The binder covered a helical surface on a DUF5082 family protein from Enterococcus faecalis. Two stretches of the target chain formed this surface, with arginines, glutamates and glutamines lying among leucines and isoleucines. Nothing described here was made or assayed: both the structures and the effects on binding were predicted.

Target sequence: MDQKIRELEKAIRELSREILSIHQLKSTVSSQLKSISGSNFKGTRRNKYNEKVRKVDSDLSKYATKNQENLQTFQRKLSNLQEEAQREAMTISSLNSQISALLSIAMSLDS

Starting antibody Fv: VH: QVQLQQSRAELARPGASVKMSCKASGYTFTNDSIQWVKQRPGQALEWIGYIDPKDGDTKNNQKFKDKATLTADKSSSTAYMQLSSLTSDDSAVYYCARQVLGFTYWGQGTTLTVSS VL: DIVLTQSPAILSVTPGDSVSLSCRASQSVRYFVHWYQQRSHESPRLLITYLSDRYSGIPSRFSGNGSGTDFTLNINSVETEDFGMYFCQQNRFQPSTFGGGTKLEIK

Here is the predicted structure of the unmutated complex.
């Protein structure tokens, strides 16, 4: 349980950093598109360049979406594991109370 | 661009119920949880709970378990929060937020005023 | 529930000053700490996620550091648009909780 939780926490942090890195790359690609659109670089070569840049941006968006889906899955798993751990702790506490009560009864019968 | 558009301010009587909405646009609604947060005037933020729009799964702060009911409608990309058995303590601004990393995108808030 | 204690409650500074805002957790939340800015009459805005990772578009004068239970938001050379409320949040344990906030105000 604790090892699974720590592994999920590590994966969540790594995915978060990957998502931020992708956002930075998309910002760079967007800046390149704006820079080029204001230049004398035009015509068919410009159109092919623009198409390639848009393809890279689209691929980055797909990769970001996939990582965001994975992050959501891990966050939900973590939440469910923590909820399960809390339920187990409450069950153990209840059993300990029952054991203490039974022990009290047993001790009074011996006397 | 990502937007969370919340419903209009509400005025309600004690004991009534209200249902607020949070309409998402600019991203795939089912990809991320929608978080709900309460803020009373001049006070800290309180986490109410979240809903995962993909399958309707929810987690609630135990404090709000019997107060707030979270639902989502995939077809309209809208999350809802219903507050029941209203009291003056429920008067606050309520936010929805999309969690990507932290609470990355926030709605504009819906103000609820509960008065007799 | 994890209690987040922010200090100071109010921090009065002149633009150009550098400041540090403290957030302390009642038990370890590792790196599951996030910082938000809330200007008057606005929604909160994410600044720092997962302890130290600046969110996209946030100016580099904002930084986060700390460990486990003791966290700091740094604002290097405060600008006039930086005045407002700052909240820390933990989401390692349910329920997620927020600090009481620090008001950054002009001296």
């Amino acid at each position: 349980m604790d090892q699974k939780i720590r592994e999920l926490e590590k994966a969540i942090r790594e995915l978060s950093r990957e998502i931020l890195s992708i956002h930075q790359l998309k910002s760079t690609v967007s800046s390149q598109l704006k820079s080029i659109s204001g230049s004398n670089f035009k015509g068919t070569r410009r159109n092919k360049y623009n198409e390639k840049v848009r393809k890279v941006d689209s691929d980055l968006s797909k990769y970001a979406t996939k990582n965001q889906e994975n992050l959501q899955t891990f966050q939900r798993k973590l939440s469910n594991l923590q909820e399960e751990a809390q339920r187990e702790a409450m069950t153990i506490s209840s059993l300990n109370s029952q054991i203490s009560a039974l022990l009290s009864i047993a001790m009074s019968l011996d006397s | 661009q990502v937007q969370l558009q919340q419903s209009r301010a509400e005025l309600a009587r004690p004991g009534a119920s209200v249902k607020m909405s949070c309409k998402a646009s600019g991203y795939t609604f089912t990809n991320d949880s929608i978080q709900w947060v309460k803020q009373r005037p001049g006070q800290a933020l309180e986490w109410i709970g979240y809903i995962d729009p993909k399958d309707g799964d929810t987690k609630n702060n135990q404090k709000f378990k019997d107060k707030a009911t979270l639902t989502a409608d995939k077809s309209s990309s809208t999350a809802y929060m219903q507050l029941s058995s209203l009291t003056s303590d429920d008067s606050a601004v309520y936010y929805c937020a999309r969690q990507v990393l932290g609470f990355t995108y926030w709605g504009q808030g819906t103000t609820l005023t509960v008065s007799s | 529930d994890i209690v987040l204690t922010q200090s100071p409650a109010i921090l009065s500074v002149t633009p150009g000053d550098s400041v540090s805002l403290s957030c302390r957790a009642s038990q370890s939340v590792r790196y599951f700490v996030h910082w938000y800015q809330q200007r008057s009459h606005e929604s909160p805005r994410l600044l720092i996620t997962y302890l130290s990772d600046r969110y996209s578009g946030i100016p580099s004068r904002f930084s986060g550091n700390g460990s486990g239970t003791d966290f700091t938001l740094n604002i290097n050379s405060v600008e006039t648009e930086d005045f407002g409320m700052y909240f820390c949040q933990q989401n390692r344990f349910q329920p997620s909780t927020f600090g009481g906030g620090t008001k950054l105000e002009i001296k």

Binder residues carry the prefix H: (heavy chain) or L: (light chain), and target residues have none. Numbering is sequential along each chain and follows no antibody scheme. Each mutant was compared with its parent, the best design up to that point.

In the starting model, H:Asp52, H:Asp55 and H:Asp57 of CDR-H2 gathered around Arg76, while H:Leu101 of CDR-H3 lay against Ser16, Ile19 and Leu20. L:Arg30 of CDR-L1 and L:Arg92 of CDR-L3 both paired with Glu9, and L:Asp53 of CDR-L2 paired with Arg13 and Arg17.

On prediction, H:D52M/H:V100T/L:T49E made binding far weaker. In the parent, H:Asp52 formed a salt bridge with Arg76, H:Val100 rested on Gln68, and the framework residue L:Thr49 grazed Ser16 and Leu20. The mutant could not be placed reliably on the target. Losing the ion pair or putting a charge beside Leu20 may have been costly.

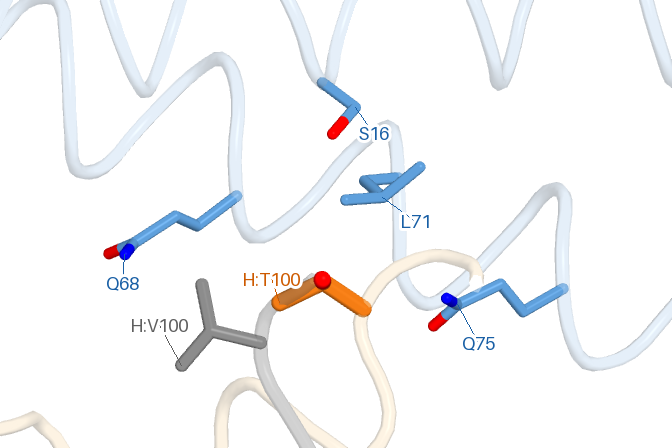
H:V100T near Ser16, Gln68, Leu71 and Gln75, with the old side chain in gray, the new one in orange and target residues in blue. Here and below, any dashes link polar atoms that lie close in one sampled model; only those that persist from model to model count as bonds in the text.

Next came H:N31H/H:Y50T/L:S56H, which left predicted binding about the same. In CDR-H1, H:His31 packed against Glu69 and hydrogen-bonded to it, where the asparagine had only brushed the surface. H:Thr50 lost the tyrosine's hydrogen bond to Ser79, and L:His56 replaced a hydrogen bond to His23 with packing. Gains and losses may have cancelled, and the parent stayed.

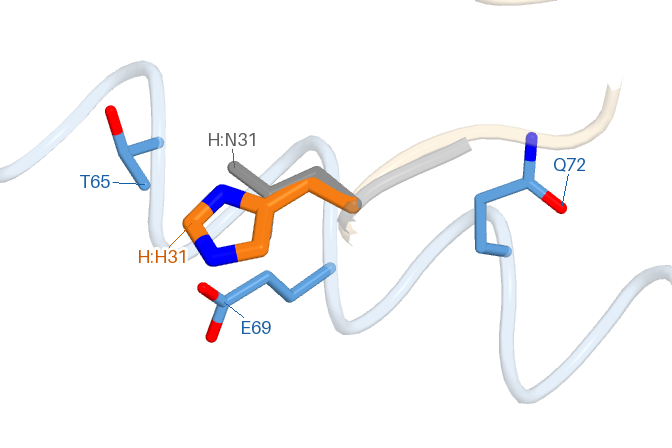
H:N31H beside Thr65, Glu69 and Gln72.

The H:D32E mutant was expected to be about as able to bind as the parent, and was not kept. Both acids only skimmed Gln68 and Gln72, so the extra methylene apparently reached nothing useful.

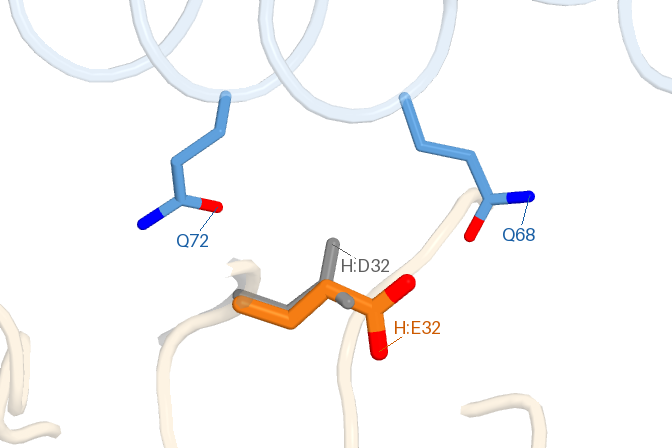
H:D32E beside Gln68 and Gln72.

For H:D32T/H:Y50W/H:R98D, the computed verdict was roughly neutral. H:Thr32 gained a backbone hydrogen bond to Gln72, H:Trp50 gave up the bond to Ser79 to lie against Arg76, and H:Asp98 lost the arginine's marginal contact with Gln68. Other contacts shifted in both directions, suggesting an even trade. The parent was retained.

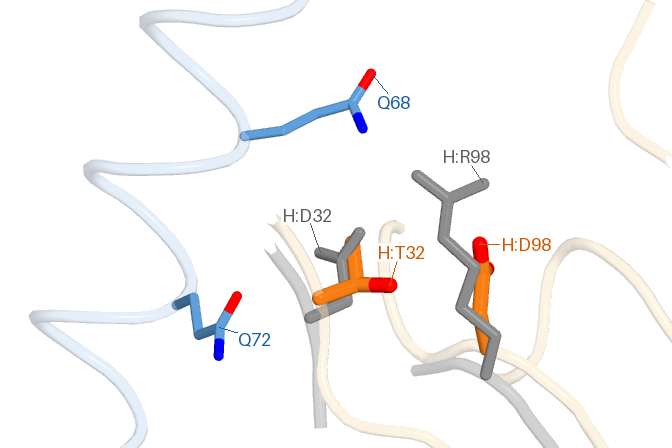
H:D32T/H:R98D with Gln68 and Gln72.

The predicted effect of H:D52E/L:Y31T/L:S52D was strongly unfavorable. In the parent, H:Asp52 paired with Arg76 and L:Ser52 hydrogen-bonded to Arg13. L:Tyr31 lay across Glu9 and Arg13 and bonded to the backbone of Glu9 and Lys10. Threonine was probably too short to do the same, but the mutant gave no dependable structure in which to check.

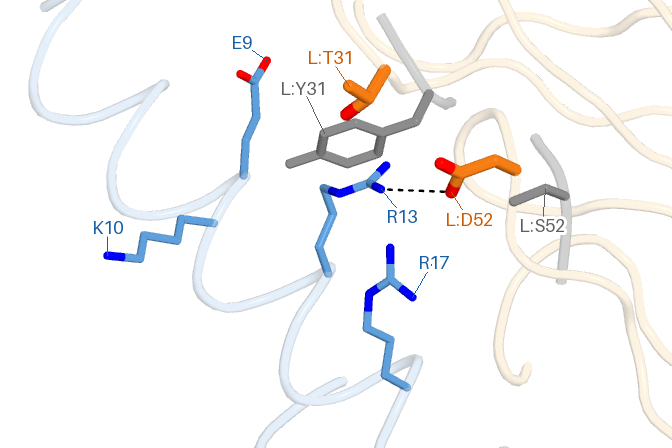
L:Y31T/L:S52D with Glu9, Lys10, Arg13 and Arg17.

Modelled binding by H:K59R/L:R30Q/L:Y50Q trailed that of the parent. H:Arg59 preserved the lysine's hydrogen bond to Asn80 and salt bridge to Glu83, so the light chain seemed the likelier cause. L:Gln30 could form no salt bridge with Glu9. L:Gln50 lost the tyrosine's packing on Ile12 and Ser16, along with its hydrogen bonds to Arg13 and Gln75.

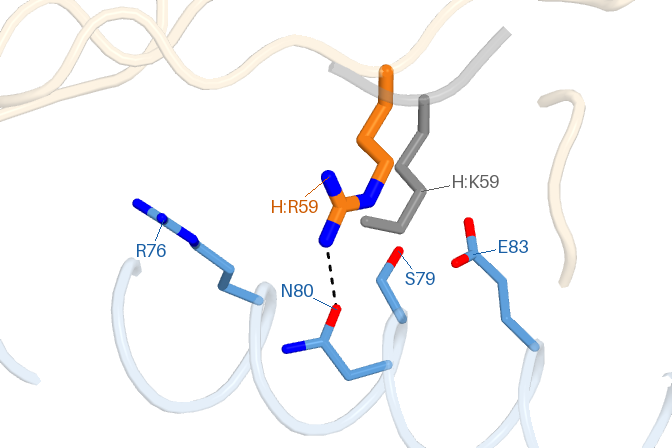
H:K59R among Arg76, Ser79, Asn80 and Glu83.

According to the prediction, H:N31Q/L:Y31N/L:D53Y weakened binding greatly. H:Asn31 had been peripheral, but the other changes removed both the ring lying over Glu9 and Arg13 and the acid pairing with Arg13 and Arg17. Either loss could have mattered, and the mutant's placement was too uncertain to distinguish them.

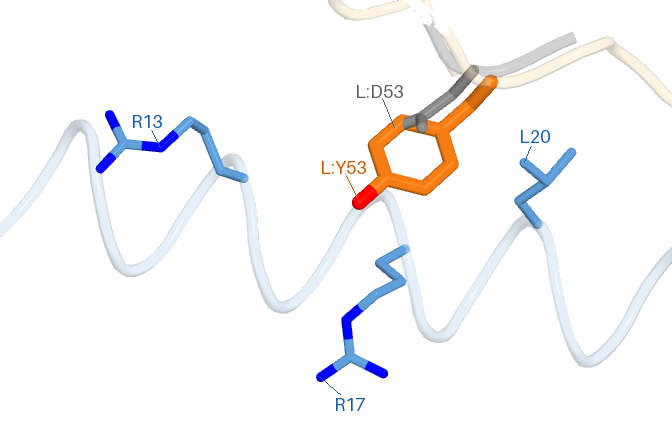
L:D53Y with Arg13, Arg17 and Leu20.

Then came H:L101A/L:L51Q/L:R92Y, which helped predicted binding and became the parent. L:Tyr92 replaced the salt bridge to Glu9 with a hydrogen bond and packing, and kept the backbone bond to Gln82. Nearby, L:Arg30 settled against Arg6 and L:Phe32 against Ile12. H:Ala101 gave up the leucine's packing, while L:Gln51 only just reached Arg13. The tyrosine was a plausible source of the gain, though the three changes were not separated.

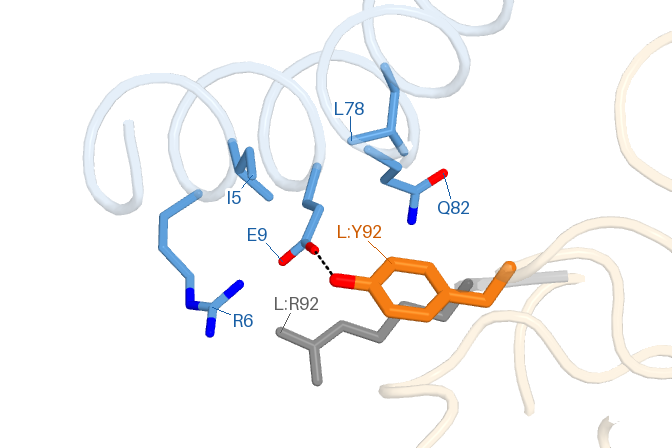
L:R92Y among Ile5, Arg6, Glu9, Leu78 and Gln82.

The H:N31L/L:Y50N/L:D53E mutant was expected to be far less able to bind. H:Leu31 extended its position's packing from Glu69 to Thr65 and Gln68, and L:Glu53 kept both salt bridges. L:Asn50, however, retained only the backbone bond to Arg13, losing Ile12, Ser16 and Gln75. As with the earlier glutamine, an amide seemed a poor substitute for this aromatic ring.

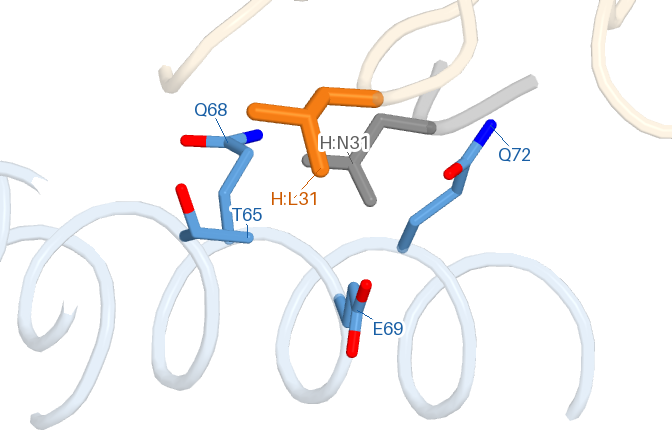
H:N31L with Thr65, Gln68, Glu69 and Gln72.

For H:D52N/H:R98S/L:Y92D, the computed verdict was strongly destabilizing for binding. No trustworthy bound arrangement emerged. The changes neutralized a partner of Arg76, shortened a side chain that had grazed Gln68, and put an acid where tyrosine had met Glu9. Repulsion from that glutamate may have contributed.

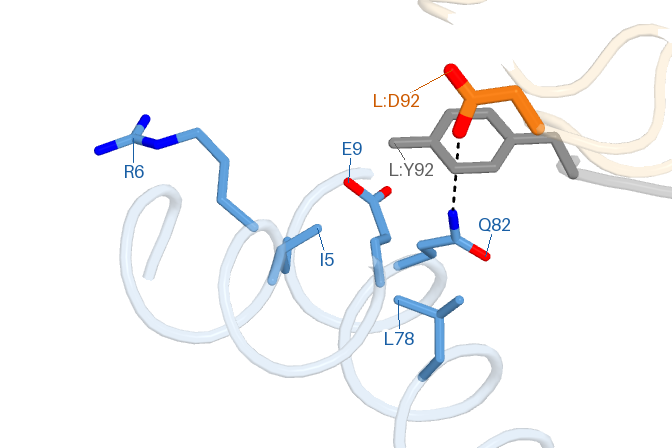
L:Y92D among Ile5, Arg6, Glu9, Leu78 and Gln82.

The predicted effect of H:D32S was favorable, and the change was carried forward. Aspartate had lightly touched Gln68 and Gln72, and serine lightly touched only Gln72, so the contacts did not explain the gain. A small, uncharged residue may have suited this spot, since glutamate had brought no benefit, nor had threonine alongside other changes.

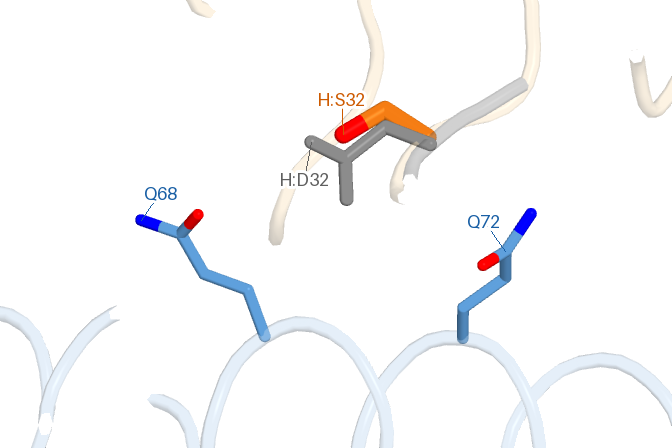
H:D32S beside Gln68 and Gln72.

Modelled binding by H:T30V/H:S32D/L:Y92G fell far behind that of the parent. H:Thr30 had made a backbone hydrogen bond to Gln72, and the L:Tyr92 side chain had bonded to Arg6 and Glu9. The mutant's own contacts could not be established. Undoing the favorable serine probably hurt, and glycine may have loosened CDR-L3 as well as removing the ring.

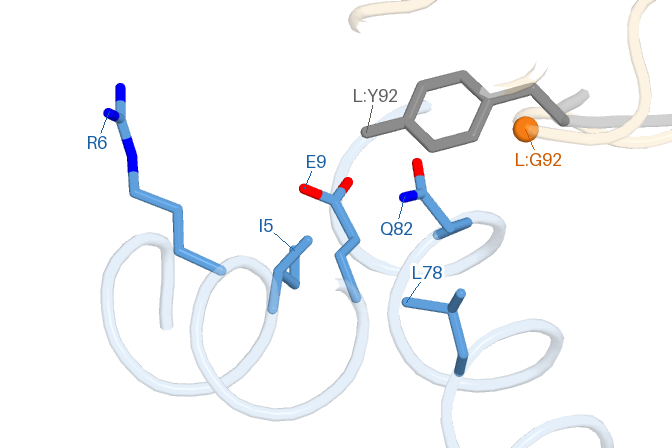
L:Y92G among Ile5, Arg6, Glu9, Leu78 and Gln82.

On prediction, L:D53N made binding far weaker. Aspartate had formed salt bridges with Arg13 and Arg17 and packed against the latter, whereas asparagine made only glancing contact with them and Ser16. The bond from L:Ser56 to His23 also disappeared. Because the two side chains are nearly the same size, this single change pointed to the negative charge as the important feature.

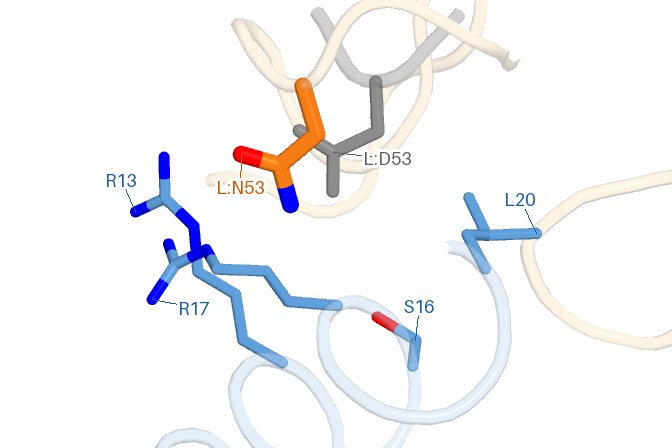
L:D53N with Arg13, Ser16, Arg17 and Leu20.

Next was H:D57G/L:Y31H/L:Y92R, which hurt predicted binding. H:Gly57 lost both packing and a salt bridge with Arg76, while L:His31 reproduced the tyrosine's contacts. L:Arg92 regained the salt bridge to Glu9 but lost the packing there and the hydrogen bond to Arg6. This fitted a preference for tyrosine over arginine, although the glycine could also have been responsible.

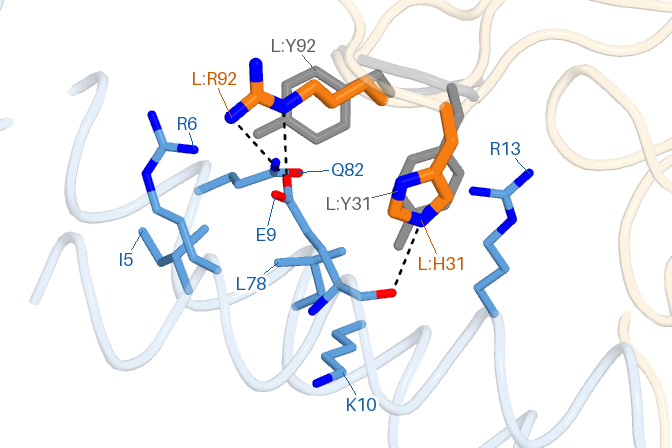
L:Y92R/L:Y31H with Arg6, Glu9, Arg13, Leu78 and Gln82.

The L:R30K/L:Y31E/L:Q51A mutant was expected to be less able to bind. L:Lys30 still paired with Glu9 but lacked the arginine's packing on Arg6 and Glu9. L:Glu31 gained a salt bridge to Arg13 while losing the tyrosine's hold on Glu9, and L:Ala51 lost a faint contact with Arg13. Matching charges apparently did not make up for the lost packing.

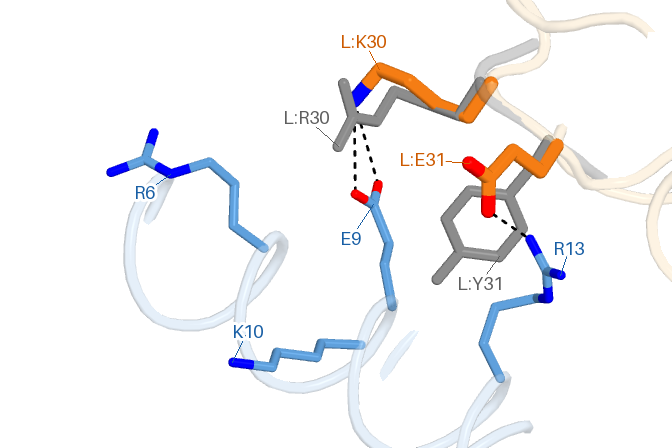
L:Y31E/L:R30K with Arg6, Glu9, Lys10 and Arg13.

For H:N31S/H:D57F/L:S96Y, the computed verdict was stabilizing for binding, and all three changes were kept. H:Phe57 lay against Arg76 without the former salt bridge, perhaps because an aromatic face suited an arginine already paired with two acids. H:Ser31 lost the packing on Glu69, and L:Tyr96, like the serine before it, made no lasting target contact. Elsewhere, H:Thr28 met Thr65, L:Tyr92 met Leu78 and L:Tyr31 bonded to the Arg13 backbone, while L:Asp53 lost its bridge to Arg13 and L:Ser56 its bond to His23. No single change could be credited.

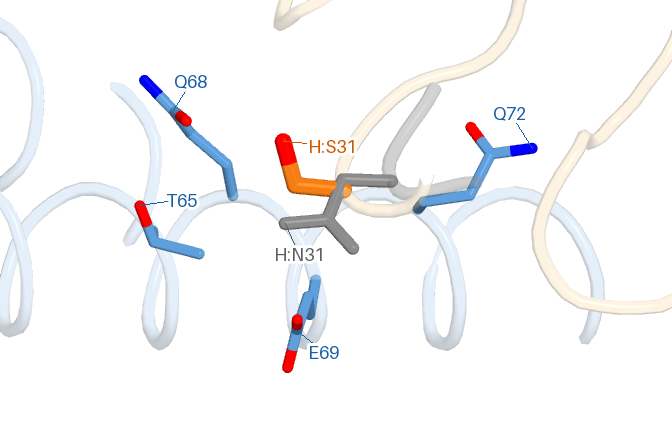
H:N31S with Thr65, Gln68, Glu69 and Gln72.

That mutant was the best design overall, differing from the start by H:N31S/H:D32S/H:D57F/H:L101A/L:L51Q/L:R92Y/L:S96Y. Its interface was modelled with confidence, and it was predicted to bind far better than the starting Fv.

Final sequence: VH: QVQLQQSRAELARPGASVKMSCKASGYTFTSSSIQWVKQRPGQALEWIGYIDPKDGFTKNNQKFKDKATLTADKSSSTAYMQLSSLTSDDSAVYYCARQVAGFTYWGQGTTLTVSS VL: DIVLTQSPAILSVTPGDSVSLSCRASQSVRYFVHWYQQRSHESPRLLITYQSDRYSGIPSRFSGNGSGTDFTLNINSVETEDFGMYFCQQNYFQPYTFGGGTKLEIK

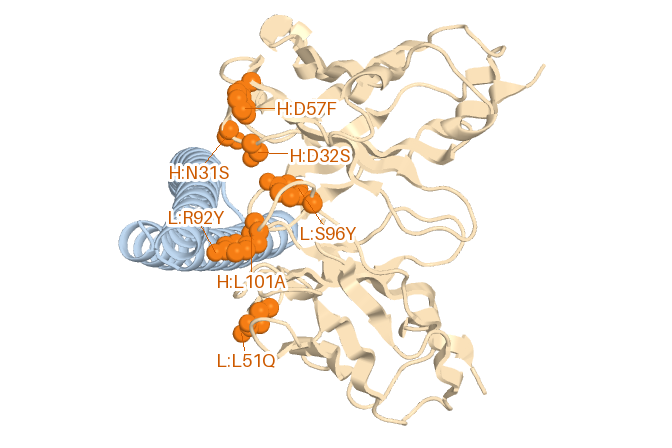
The whole final complex, with the target in pale blue, the binder in pale orange and side chains that differ from the start as orange spheres.

The predictions favored a light chain that combined charge pairing with aromatic packing. The clearest preference was for a negative charge at L:Asp53, facing Arg17. Around Glu9, Ile12, Arg13 and Leu78, the interface rested on L:Arg30 and the rings of L:Tyr31, L:Phe32, L:Tyr50 and L:Tyr92. On the heavy chain, the favored design had H:Asp52, H:Asp55 and H:Phe57 around Arg76, H:Lys59 opposite Glu83, H:Val100 against Ile19 and Gln68, and the small, neutral H:Ser32 near Gln72.

The predictions argued against neutralizing L:Asp53. With less certainty, because the changes came in groups, they also disfavored replacing H:Asp52 or exchanging L:Tyr31, L:Tyr50 or L:Tyr92 for nonaromatic residues, even when the replacement offered a salt bridge.